Designing a minibinder against a Deinococcus mRNA interferase

The target is an mRNA interferase from Deinococcus: MRRGEVWDIRYPLVARENSEPYGHGPVVIISSDRFNESAIRTVLIAVLTSNLRLERAPGNVLLIADSGNGLASDSVLNVSQLLVVDKARLVSRRGAIDEVSLELLDRGLKLVLALI

The starting minibinder is: HGPKTPAEQAFEKAARPLITQIRDAFLKLAAAVENNEDNAEDLLEELRELLAEAKELLKENAGVKTDERAMFSISVNKYTAIAKFISDFLEAQQ

Structure prediction before any mutation:
């Protein structure tokens, strides 16, 4: 499991009052590979949505479906919806987002974390 | 938009230094995790206390409908998820 990879996830996600299950499709791993390769049992993921209007939200990233990322349709990576999930819930790898999309994700995360 | 209301100004006056404190606490924690420092759990608790203050500020100001409040809320949610992830990492090292 590596940063930027697109994975199918076993539903439902852990439900808490303010942590409802998100999406009907895959997720993107956003935790760095140092942590992903450690003994940690979890990864930090961002949720994908088919609601393309959410591209307009600050920091969100439009992903154009292609063979590299394995998406069935164009999707928006929602930087407002970060979740900690058990690695065991990631069931199959679809692909990975490209370097341009990773750079946009980095800028979006810096924006919403007030680092810029 | 027109001039900010007193409630909007009061929110910004409280929120701007608080998000700076959260960022700074996160950066200290991130450095401590990178360097395997013994104080990483103490720094995580400091970050969590600041996040609790930020959540209370959002609750007290639910009526403020500005882009700045929305961005502050998003930032607090992200730092909360990151703090959880770092907690899981530190626990896994024990």
């Amino acid at each position: 499991m590596r940063r930027g990879e697109v994975w199918d996830i076993r539903y439902p996600l852990v439900a808490r009052e303010n942590s409802e299950p998100y999406g009907h499709g895959p997720v993107v791993i956003i935790s760095s590979d140092r942590f992903n390769e450690s003994a940690i049992r979890t990864v930090l993921i961002a949720v994908l949505t088919s609601n393309l209007r959410l591209e307009r939200a600050p920091g969100n990233v439009l992903l154009i479906a292609d063979s590299g990322n394995g998406l069935a349709s164009d999707s928006v990576l929602n930087v407002s919806q970060l979740l900690v999930v058990d690695k065991a819930r990631l069931v199959s790898r679809r692909g990975a987002i490209d370097e341009v999309s990773l750079e946009l994700l980095d800028r979006g995360l810096k924006l919403v974390l007030a680092l810029i | 938009h027109g001039p900010k209301t007193p409630a909007e100004q009061a929110f910004e006056k409280a929120a701007r230094p608080l998000i700076t404190q959260i960022r700074d606490a996160f950066l200290k924690l991130a450095a401590a995790v990178e360097n395997n420092e013994d104080n990483a759990e103490d720094l995580l608790e400091e970050l969590r206390e600041l996040l609790a203050e930020a959540k209370e500020l959002l609750k007290e100001n639910a009526g403020v409908k500005t882009d700045e409040r929305a961005m502050f809320s998003i930032s607090v949610n992200k730092y909360t998820a990151i703090a959880k992830f770092i907690s899981d990492f530190l626990e896994a090292q024990q």

Nothing here has been measured; every structure and outcome is a computed prediction.

How would you describe the impact of swapping the binder's glutamate 34 to lysine and serine 87 to glycine? Positive, the prediction says. On the first helix, Glu34 only grazes the target's Arg34, whereas Lys34 makes a backbone hydrogen bond to it. Position 87, on the third helix, has no lasting contact either way. A backbone bond needs no particular side chain, so the gain may reflect a small shift in seating, and neither swap can take sole credit. Both carry forward into the best design so far.

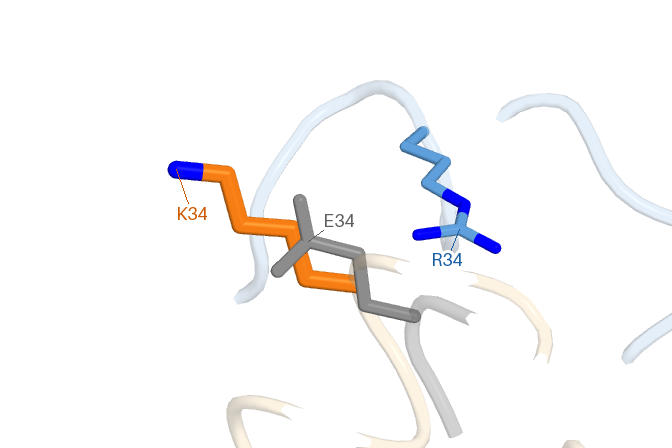
Glutamate 34 to lysine beside the target's Arg34, with the old side chain gray, the new one orange and target residues blue. Throughout, dashed lines are the polar contacts of just the one model drawn; only those that persist from model to model count as bonds in the text.

Is changing asparagine 39 to serine and arginine 48 to glutamine enhancing, neutral or detrimental for affinity? Neutral, as computed. Neither the loop position 39 nor position 48 on the second helix engages the target before or after, and the swaps are dropped.

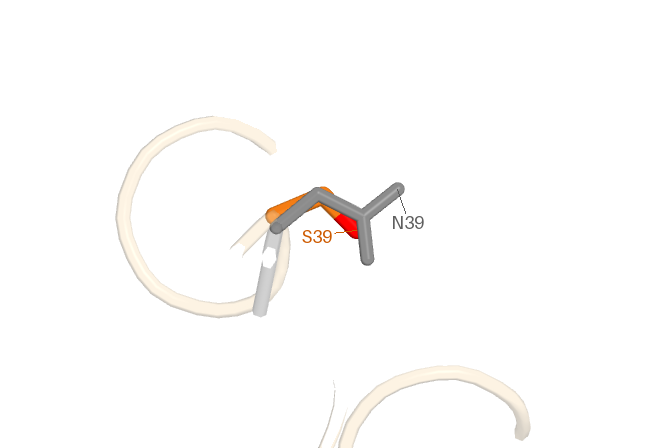
Asparagine 39 to serine, with no target residue near enough to draw.

What is the binding consequence of serine 75 to glycine with glutamine 93 to glutamate? Reduced predicted binding, so neither stays. On the third helix, Ser75 hydrogen bonds to the backbone of the target's Val112, while glycine only skims Val112 and Leu113. The binder's Glu93 brushes the target's Ser38 and Ala39, where glutamine has no steady contact. This variant alone cannot tell us which swap is responsible.

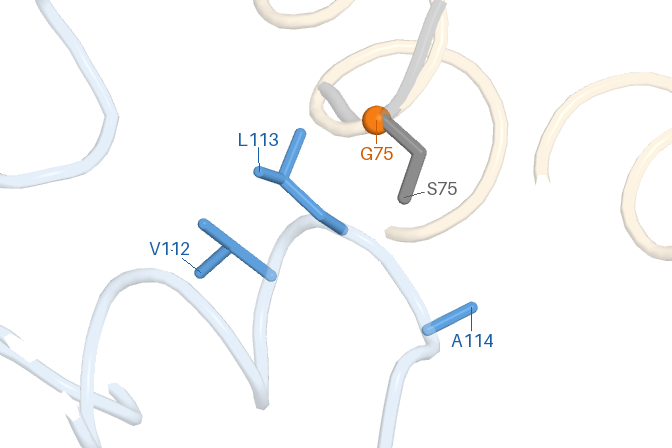
Serine 75 to glycine near the target's Val112, Leu113 and Ala114.

What impact would you expect from valine 33 to threonine, lysine 34 to methionine and alanine 92 to aspartate? Strongly negative, by prediction, and the variant is discarded. Beforehand, the binder's Val33 rests on the target's Phe35, its Val33 and Lys34 make backbone hydrogen bonds to the target's Arg34, and its Ala92 sits on the target's Ala39. The variant cannot be placed reliably, so we can only infer that polar groups suit those nonpolar contacts poorly.

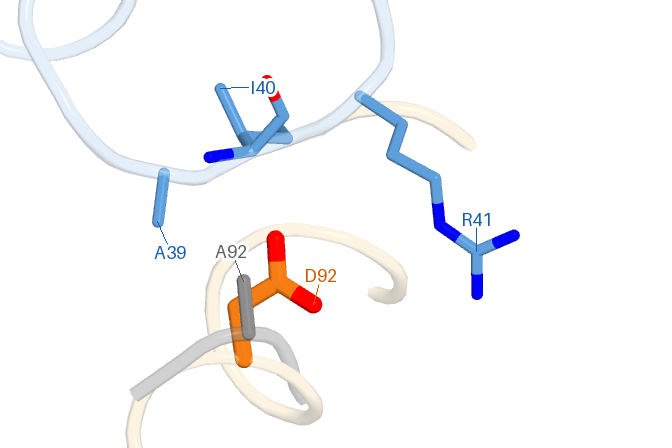
Alanine 92 to aspartate near the target's Ala39, Ile40 and Arg41.

How would you classify valine 33 to isoleucine, lysine 78 to arginine and alanine 92 to arginine? Highly detrimental to modelled affinity, and none is kept. The binder's Lys78 lies against the target's Ser80, Leu82, Val112 and Leu113 and hydrogen bonds to the Ser80 backbone. All three swaps enlarge a residue already touching the target, so crowding is plausible, though no dependable arrangement emerges to show it.

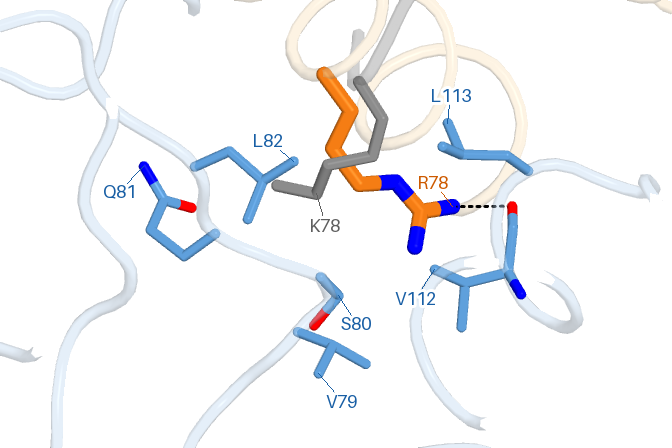
Lysine 78 to arginine among the target's Ser80, Leu82, Val112 and Leu113.

How would you summarise arginine 23 to tryptophan, lysine 34 to serine and aspartate 88 to glutamate? Greatly reduced binding is predicted, so we set them aside. The binder's Arg23 normally leans on the target's Leu115, and its Asp88 touches the target's Ile40 and hydrogen bonds to Thr42. With no trustworthy placement, we cannot tell whether these contacts or the backbone bond from Lys34 account for the loss.

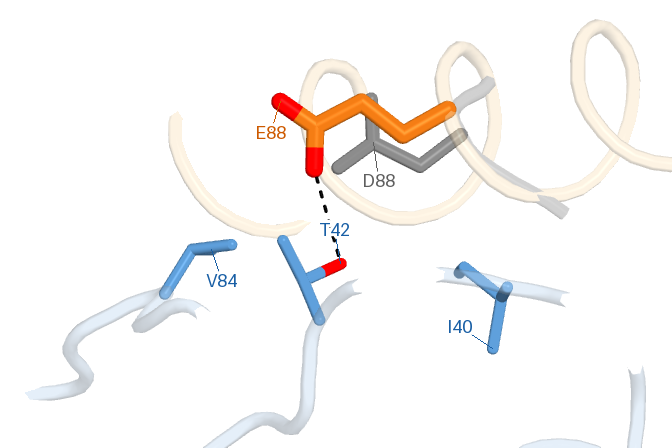
Aspartate 88 to glutamate beside the target's Ile40, Thr42 and Val84.

What impact do two loop swaps have, asparagine 36 to aspartate and alanine 62 to proline? Negligible, by prediction, and they are not adopted. The hydrogen bond from the binder's Asn36 to the target's Arg34 becomes a salt bridge, while position 62 stays out of contact. Perhaps the charge pair gains little over the bond it replaces, since water competes for both partners.

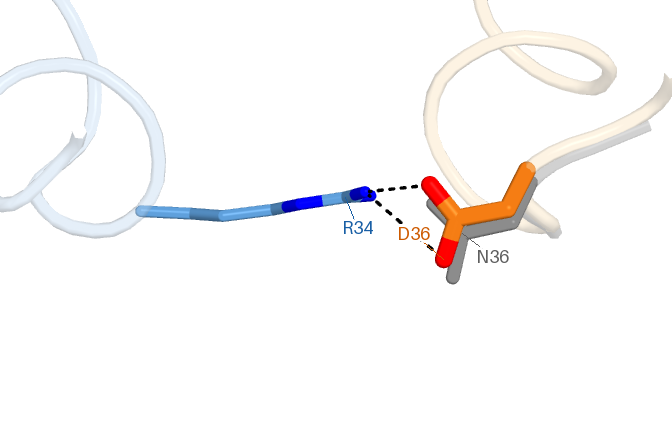
Asparagine 36 to aspartate next to the target's Arg34.

Enhancing, neutral or detrimental: proline 17 to lysine with serine 75 to glycine? Neutral for computed affinity, so the best design so far stands. Position 17, on the first helix, makes no steady contact, and Gly75 again gives up the hydrogen bond to the target's Val112. That bond therefore looks dispensable, and the earlier loss may owe more to Glu93 or to that pairing.

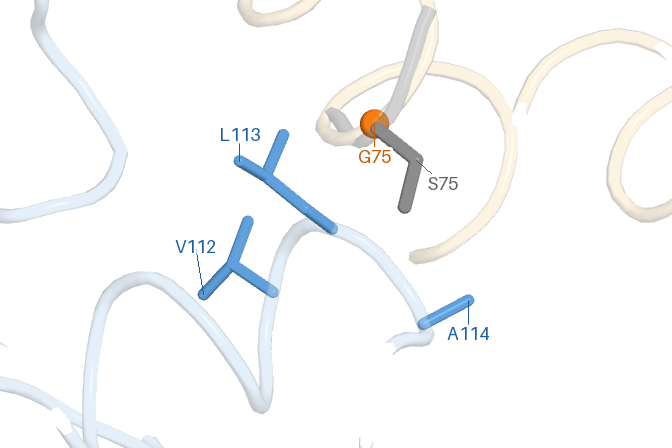
Serine 75 to glycine alongside the target's Val112, Leu113 and Ala114.

What follows for binding from lysine 84 to glutamate and phenylalanine 89 to methionine? A large predicted reduction, and both are dropped. On the third helix, Lys84 lies against the target's Val84, and the binder's Phe89 against the target's Phe35 and Ser38. The variant finds no convincing position on the target. Either reversing the charge or removing the aromatic ring could be responsible.

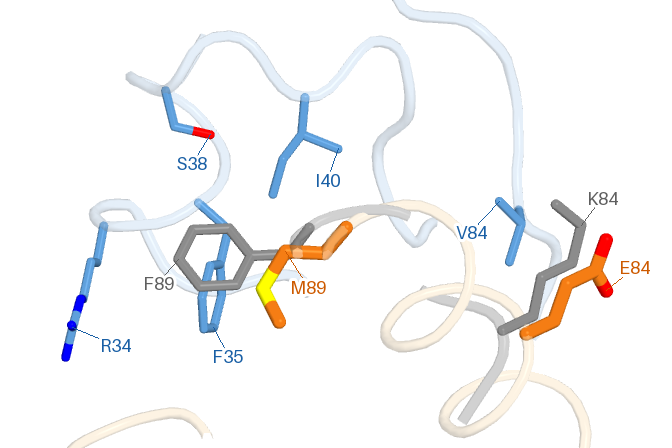
Phenylalanine 89 to methionine and lysine 84 to glutamate, with the target's Phe35, Ser38 and Val84.

How would you describe the impact of asparagine 36 to aspartate, lysine 55 to histidine and lysine 78 to alanine? Strongly positive, the prediction says, and all three join the best design so far. Ala78 gives up lysine's hydrogen bond and close packing, and only grazes the target's Leu82, Val112 and Leu113. Meanwhile the binder's Met71 settles onto the target's Val112. Asp36 has no steady contact this time, Lys34 loses its backbone bond to the target's Arg34, and position 55 on the second helix remains uninvolved.

Why might giving up contacts help? Holding a charged lysine against nonpolar residues costs it favorable interactions with water, and alanine may relieve that cost and let the helix settle. This remains an inference, because the swap is not tested alone.

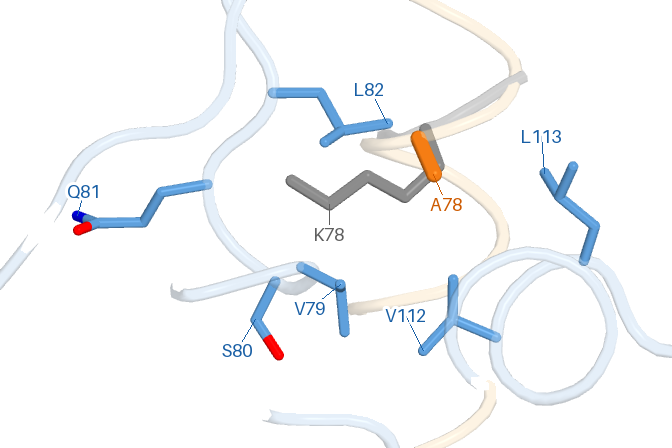
Lysine 78 to alanine among the target's Ser80, Leu82, Val112 and Leu113.

How would you classify lysine 34 to glutamate, phenylalanine 89 to proline and alanine 92 to arginine? Severely detrimental to predicted affinity, and none survives. Pro89 touches the target's Ile40 instead of Phe35 and Ser38, and may distort its own helix. Arg92 trades alanine's packing on the target's Ala39 and Ile40 for a place near Arg41, a like charge. Glu34 gains a backbone bond to the target's Arg34, but the binder's Val33 and Asp88 lose their hydrogen bonds.

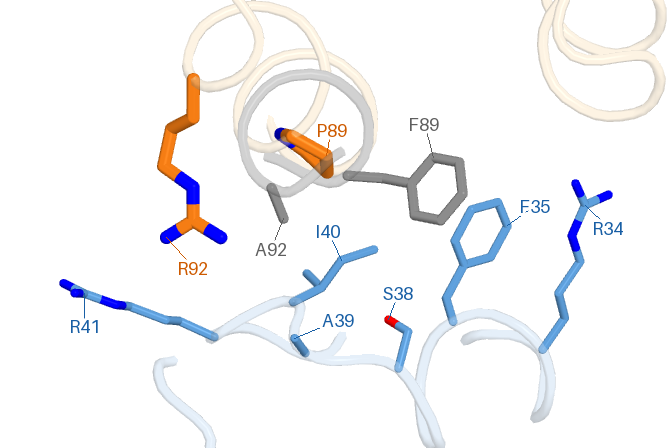
Phenylalanine 89 to proline and alanine 92 to arginine, with the target's Phe35, Ser38, Ile40 and Arg41.

What is the consequence of valine 33 to aspartate, phenylalanine 85 to glutamine and alanine 92 to tyrosine? Much weaker modelled binding, so the variant is dropped. The binder's Phe85 nestles among the target's Ser31, Phe35, Ile40, Thr42, Val43, Leu44 and Val84, a largely nonpolar pocket that glutamine hardly engages. Asp33 loses valine's hold on the target's Arg34 and Phe35, and Tyr92 keeps only the target's Ala39. Contacts from the binder's Asp88 and Phe89 shift too. Lost hydrophobic packing is the likely explanation.

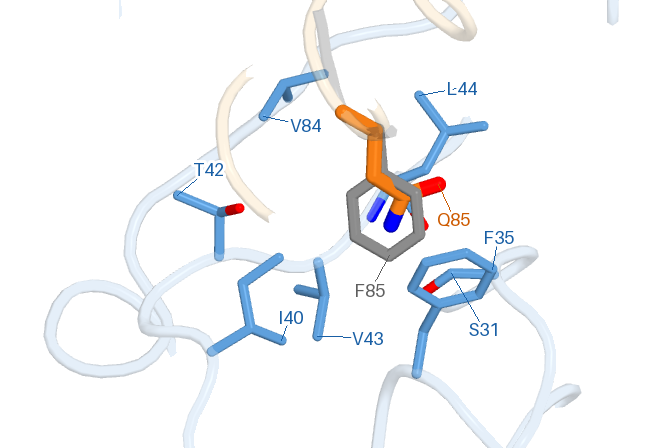
Phenylalanine 85 to glutamine amid the target's Phe35, Ile40, Val43, Leu44 and Val84.

What impact would you expect from glutamine 9 to lysine, glutamate 56 to lysine and serine 73 to glutamine? Negligible, as computed, and they are left behind. These positions, one on each helix, have no lasting contact in either form. The binder's Lys34 regains its backbone bond to the target's Arg34 without evident benefit.

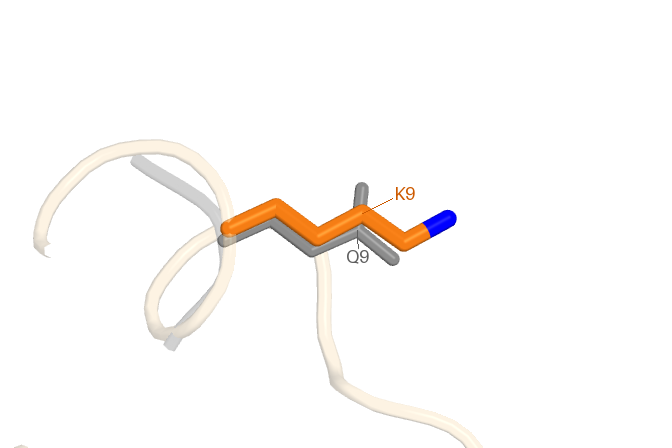
Glutamine 9 to lysine, with no target residue close enough to show.

Is lysine 34 to tyrosine, with alanine 78 to methionine and phenylalanine 89 to alanine, enhancing, neutral or detrimental? Very detrimental in the prediction, and not retained. Met78 reaches much further than alanine, to the target's Val79, Ser80, Leu82, Leu109, Val112 and Leu113, and Tyr34 makes a backbone bond to the target's Arg34. But Ala89 keeps only the target's Phe35, and the binder's Ala92 leaves the target's Ala39. The missing ring may outweigh the added contacts, or methionine may itself be too bulky.

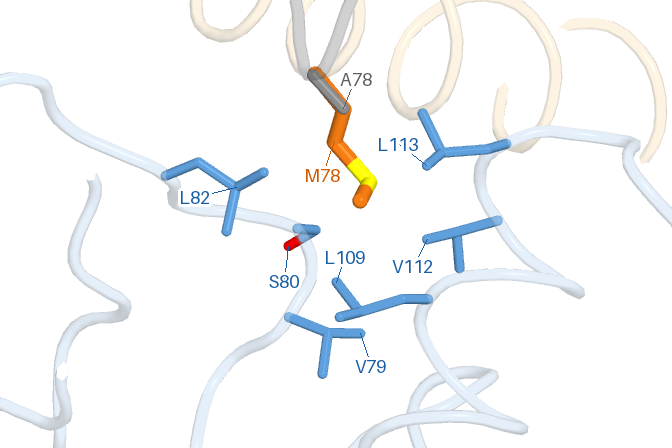
Alanine 78 to methionine among the target's Val79, Leu82, Leu109, Val112 and Leu113.

How would you summarise arginine 23 to tryptophan, lysine 84 to valine and phenylalanine 89 to tyrosine? Reduced binding is expected, so nothing changes. Each new residue keeps its predecessor's target partners: Leu115 for tryptophan, Val84 for valine, which adds Arg16, and Phe35 and Ser38 for tyrosine. The binder's Met71 slips off the target's Val112, but otherwise the contacts explain little.

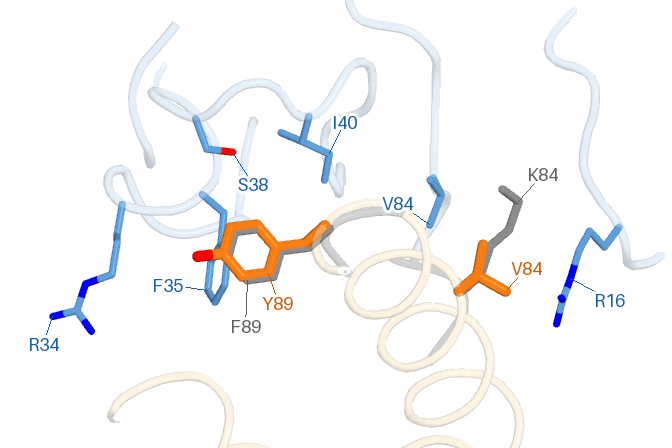
Phenylalanine 89 to tyrosine and lysine 84 to valine, with the target's Arg16, Phe35, Ser38 and Val84.

What is the impact of arginine 23 to isoleucine, lysine 34 to tyrosine and aspartate 88 to lysine? Negligible for predicted binding, and the best design so far stays. Ile23 keeps the target's Leu115 and adds Ala114, while Tyr34 forms the backbone bond to the target's Arg34. Lys88 still touches the target's Ile40 but lacks the hydrogen bond to Thr42. That bond seems nonessential, unless the other swaps compensate.

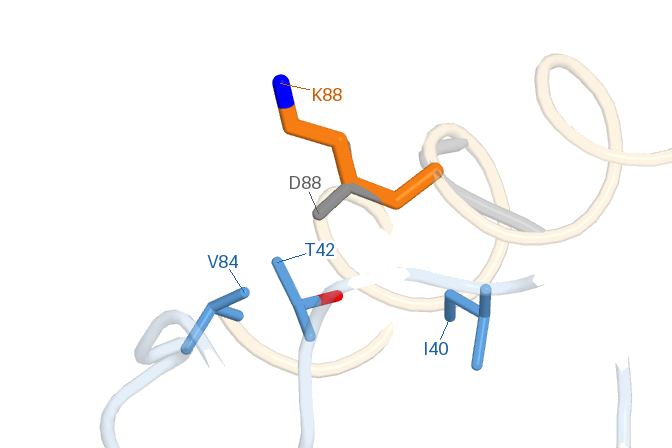
Aspartate 88 to lysine beside the target's Ile40, Thr42 and Val84.

How would you classify methionine 71 to histidine with isoleucine 82 to threonine? Detrimental to computed affinity, and both are dropped. On the third helix, His71 loses methionine's contact with the target's Val112, and Thr82 leaves the target's Leu113 and merely brushes Leu44. Both are more polar, so they probably cover this nonpolar patch less well.

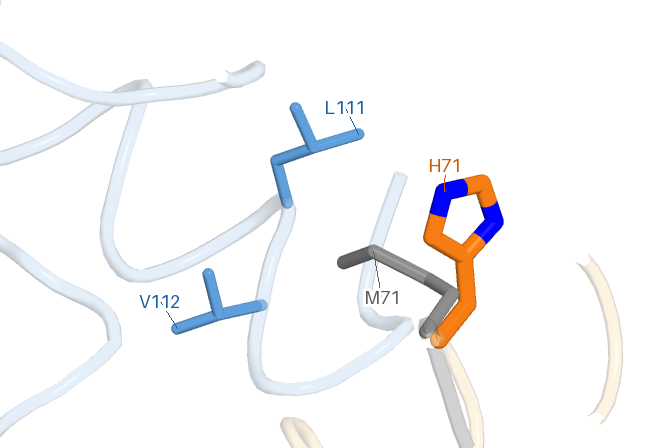
Methionine 71 to histidine near the target's Leu111 and Val112.

What happens to binding with phenylalanine 85 to lysine and aspartate 88 to glycine? It is predicted to fall sharply, and the variant is discarded. No credible placement remains to inspect. Glycine removes the side chain that meets the target's Ile40 and Thr42 and may loosen the helix. Still, a charge in place of the pocket-filling ring seems the likelier cause, in keeping with the Gln85 variant.

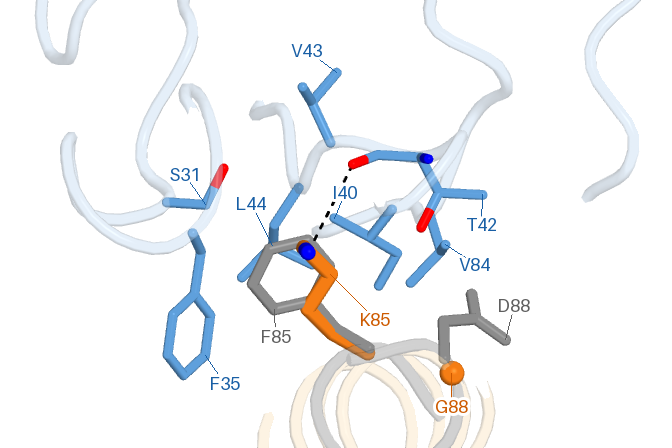
Phenylalanine 85 to lysine and aspartate 88 to glycine, with the target's Phe35, Ile40, Thr42 and Leu44.

How would you describe the impact of alanine 81 to leucine and phenylalanine 89 to methionine? Strongly negative, by prediction, so neither is kept. Leu81 extends alanine's contact with the target's Leu82 to Val84. Met89 holds the target's Phe35 but loses Ser38, and the binder's Ala92 comes away from the target's Ala39. This echoes the Ala89 variant and suggests that the ring helps seat this end of the helix, although leucine could also crowd its site.

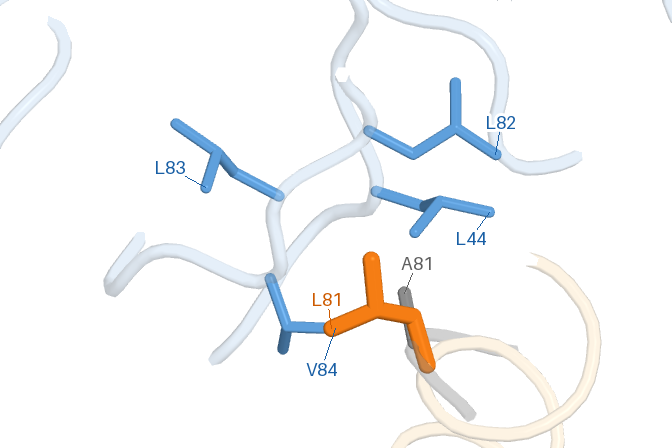
Alanine 81 to leucine near the target's Leu44, Leu82 and Val84.

The best design overall is predicted to bind far better than the start. It carries glutamate 34 to lysine, asparagine 36 to aspartate, lysine 55 to histidine, lysine 78 to alanine and serine 87 to glycine, and its interface is modelled with confidence.

Its sequence is: HGPKTPAEQAFEKAARPLITQIRDAFLKLAAAVKNDEDNAEDLLEELRELLAEAHELLKENAGVKTDERAMFSISVNAYTAIAKFIGDFLEAQQ

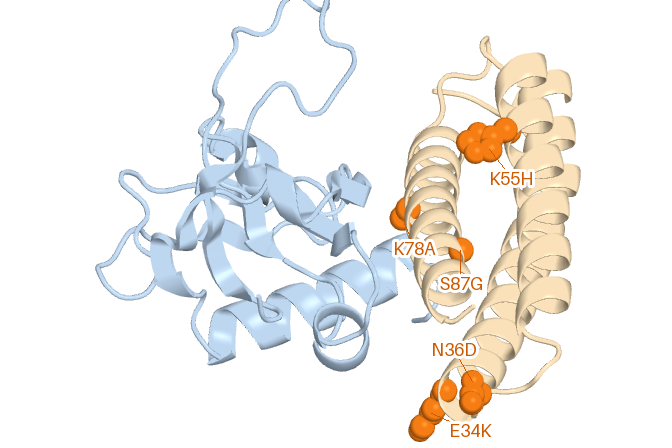
The whole final complex, with the target pale blue, the binder pale orange and side chains that differ from the start as orange spheres.

So what does this target want from a binder? The predictions favor a largely nonpolar face on the third helix, with Phe85 filling the pocket around the target's Phe35, Val43 and Leu44, and the binder's Phe89 lying against the target's Phe35 and Ser38. Every variant that replaces either ring fares worse, though always in company with other swaps. They also favor hydrophobic Met71 and Ile82 against the target's Val112 and Leu113, Val33 from the first helix against the target's Phe35, and small alanines at binder positions 78, 81 and 92.

Individual hydrogen bonds, such as those from the binder's Ser75 and Asp88, appear more negotiable, and binder positions 23 and 34 accept some variety. The predictions argue against polar or charged groups in the nonpolar patches, proline at binder position 89, and bulk or charge at position 92, beside the target's Ala39 and Arg41.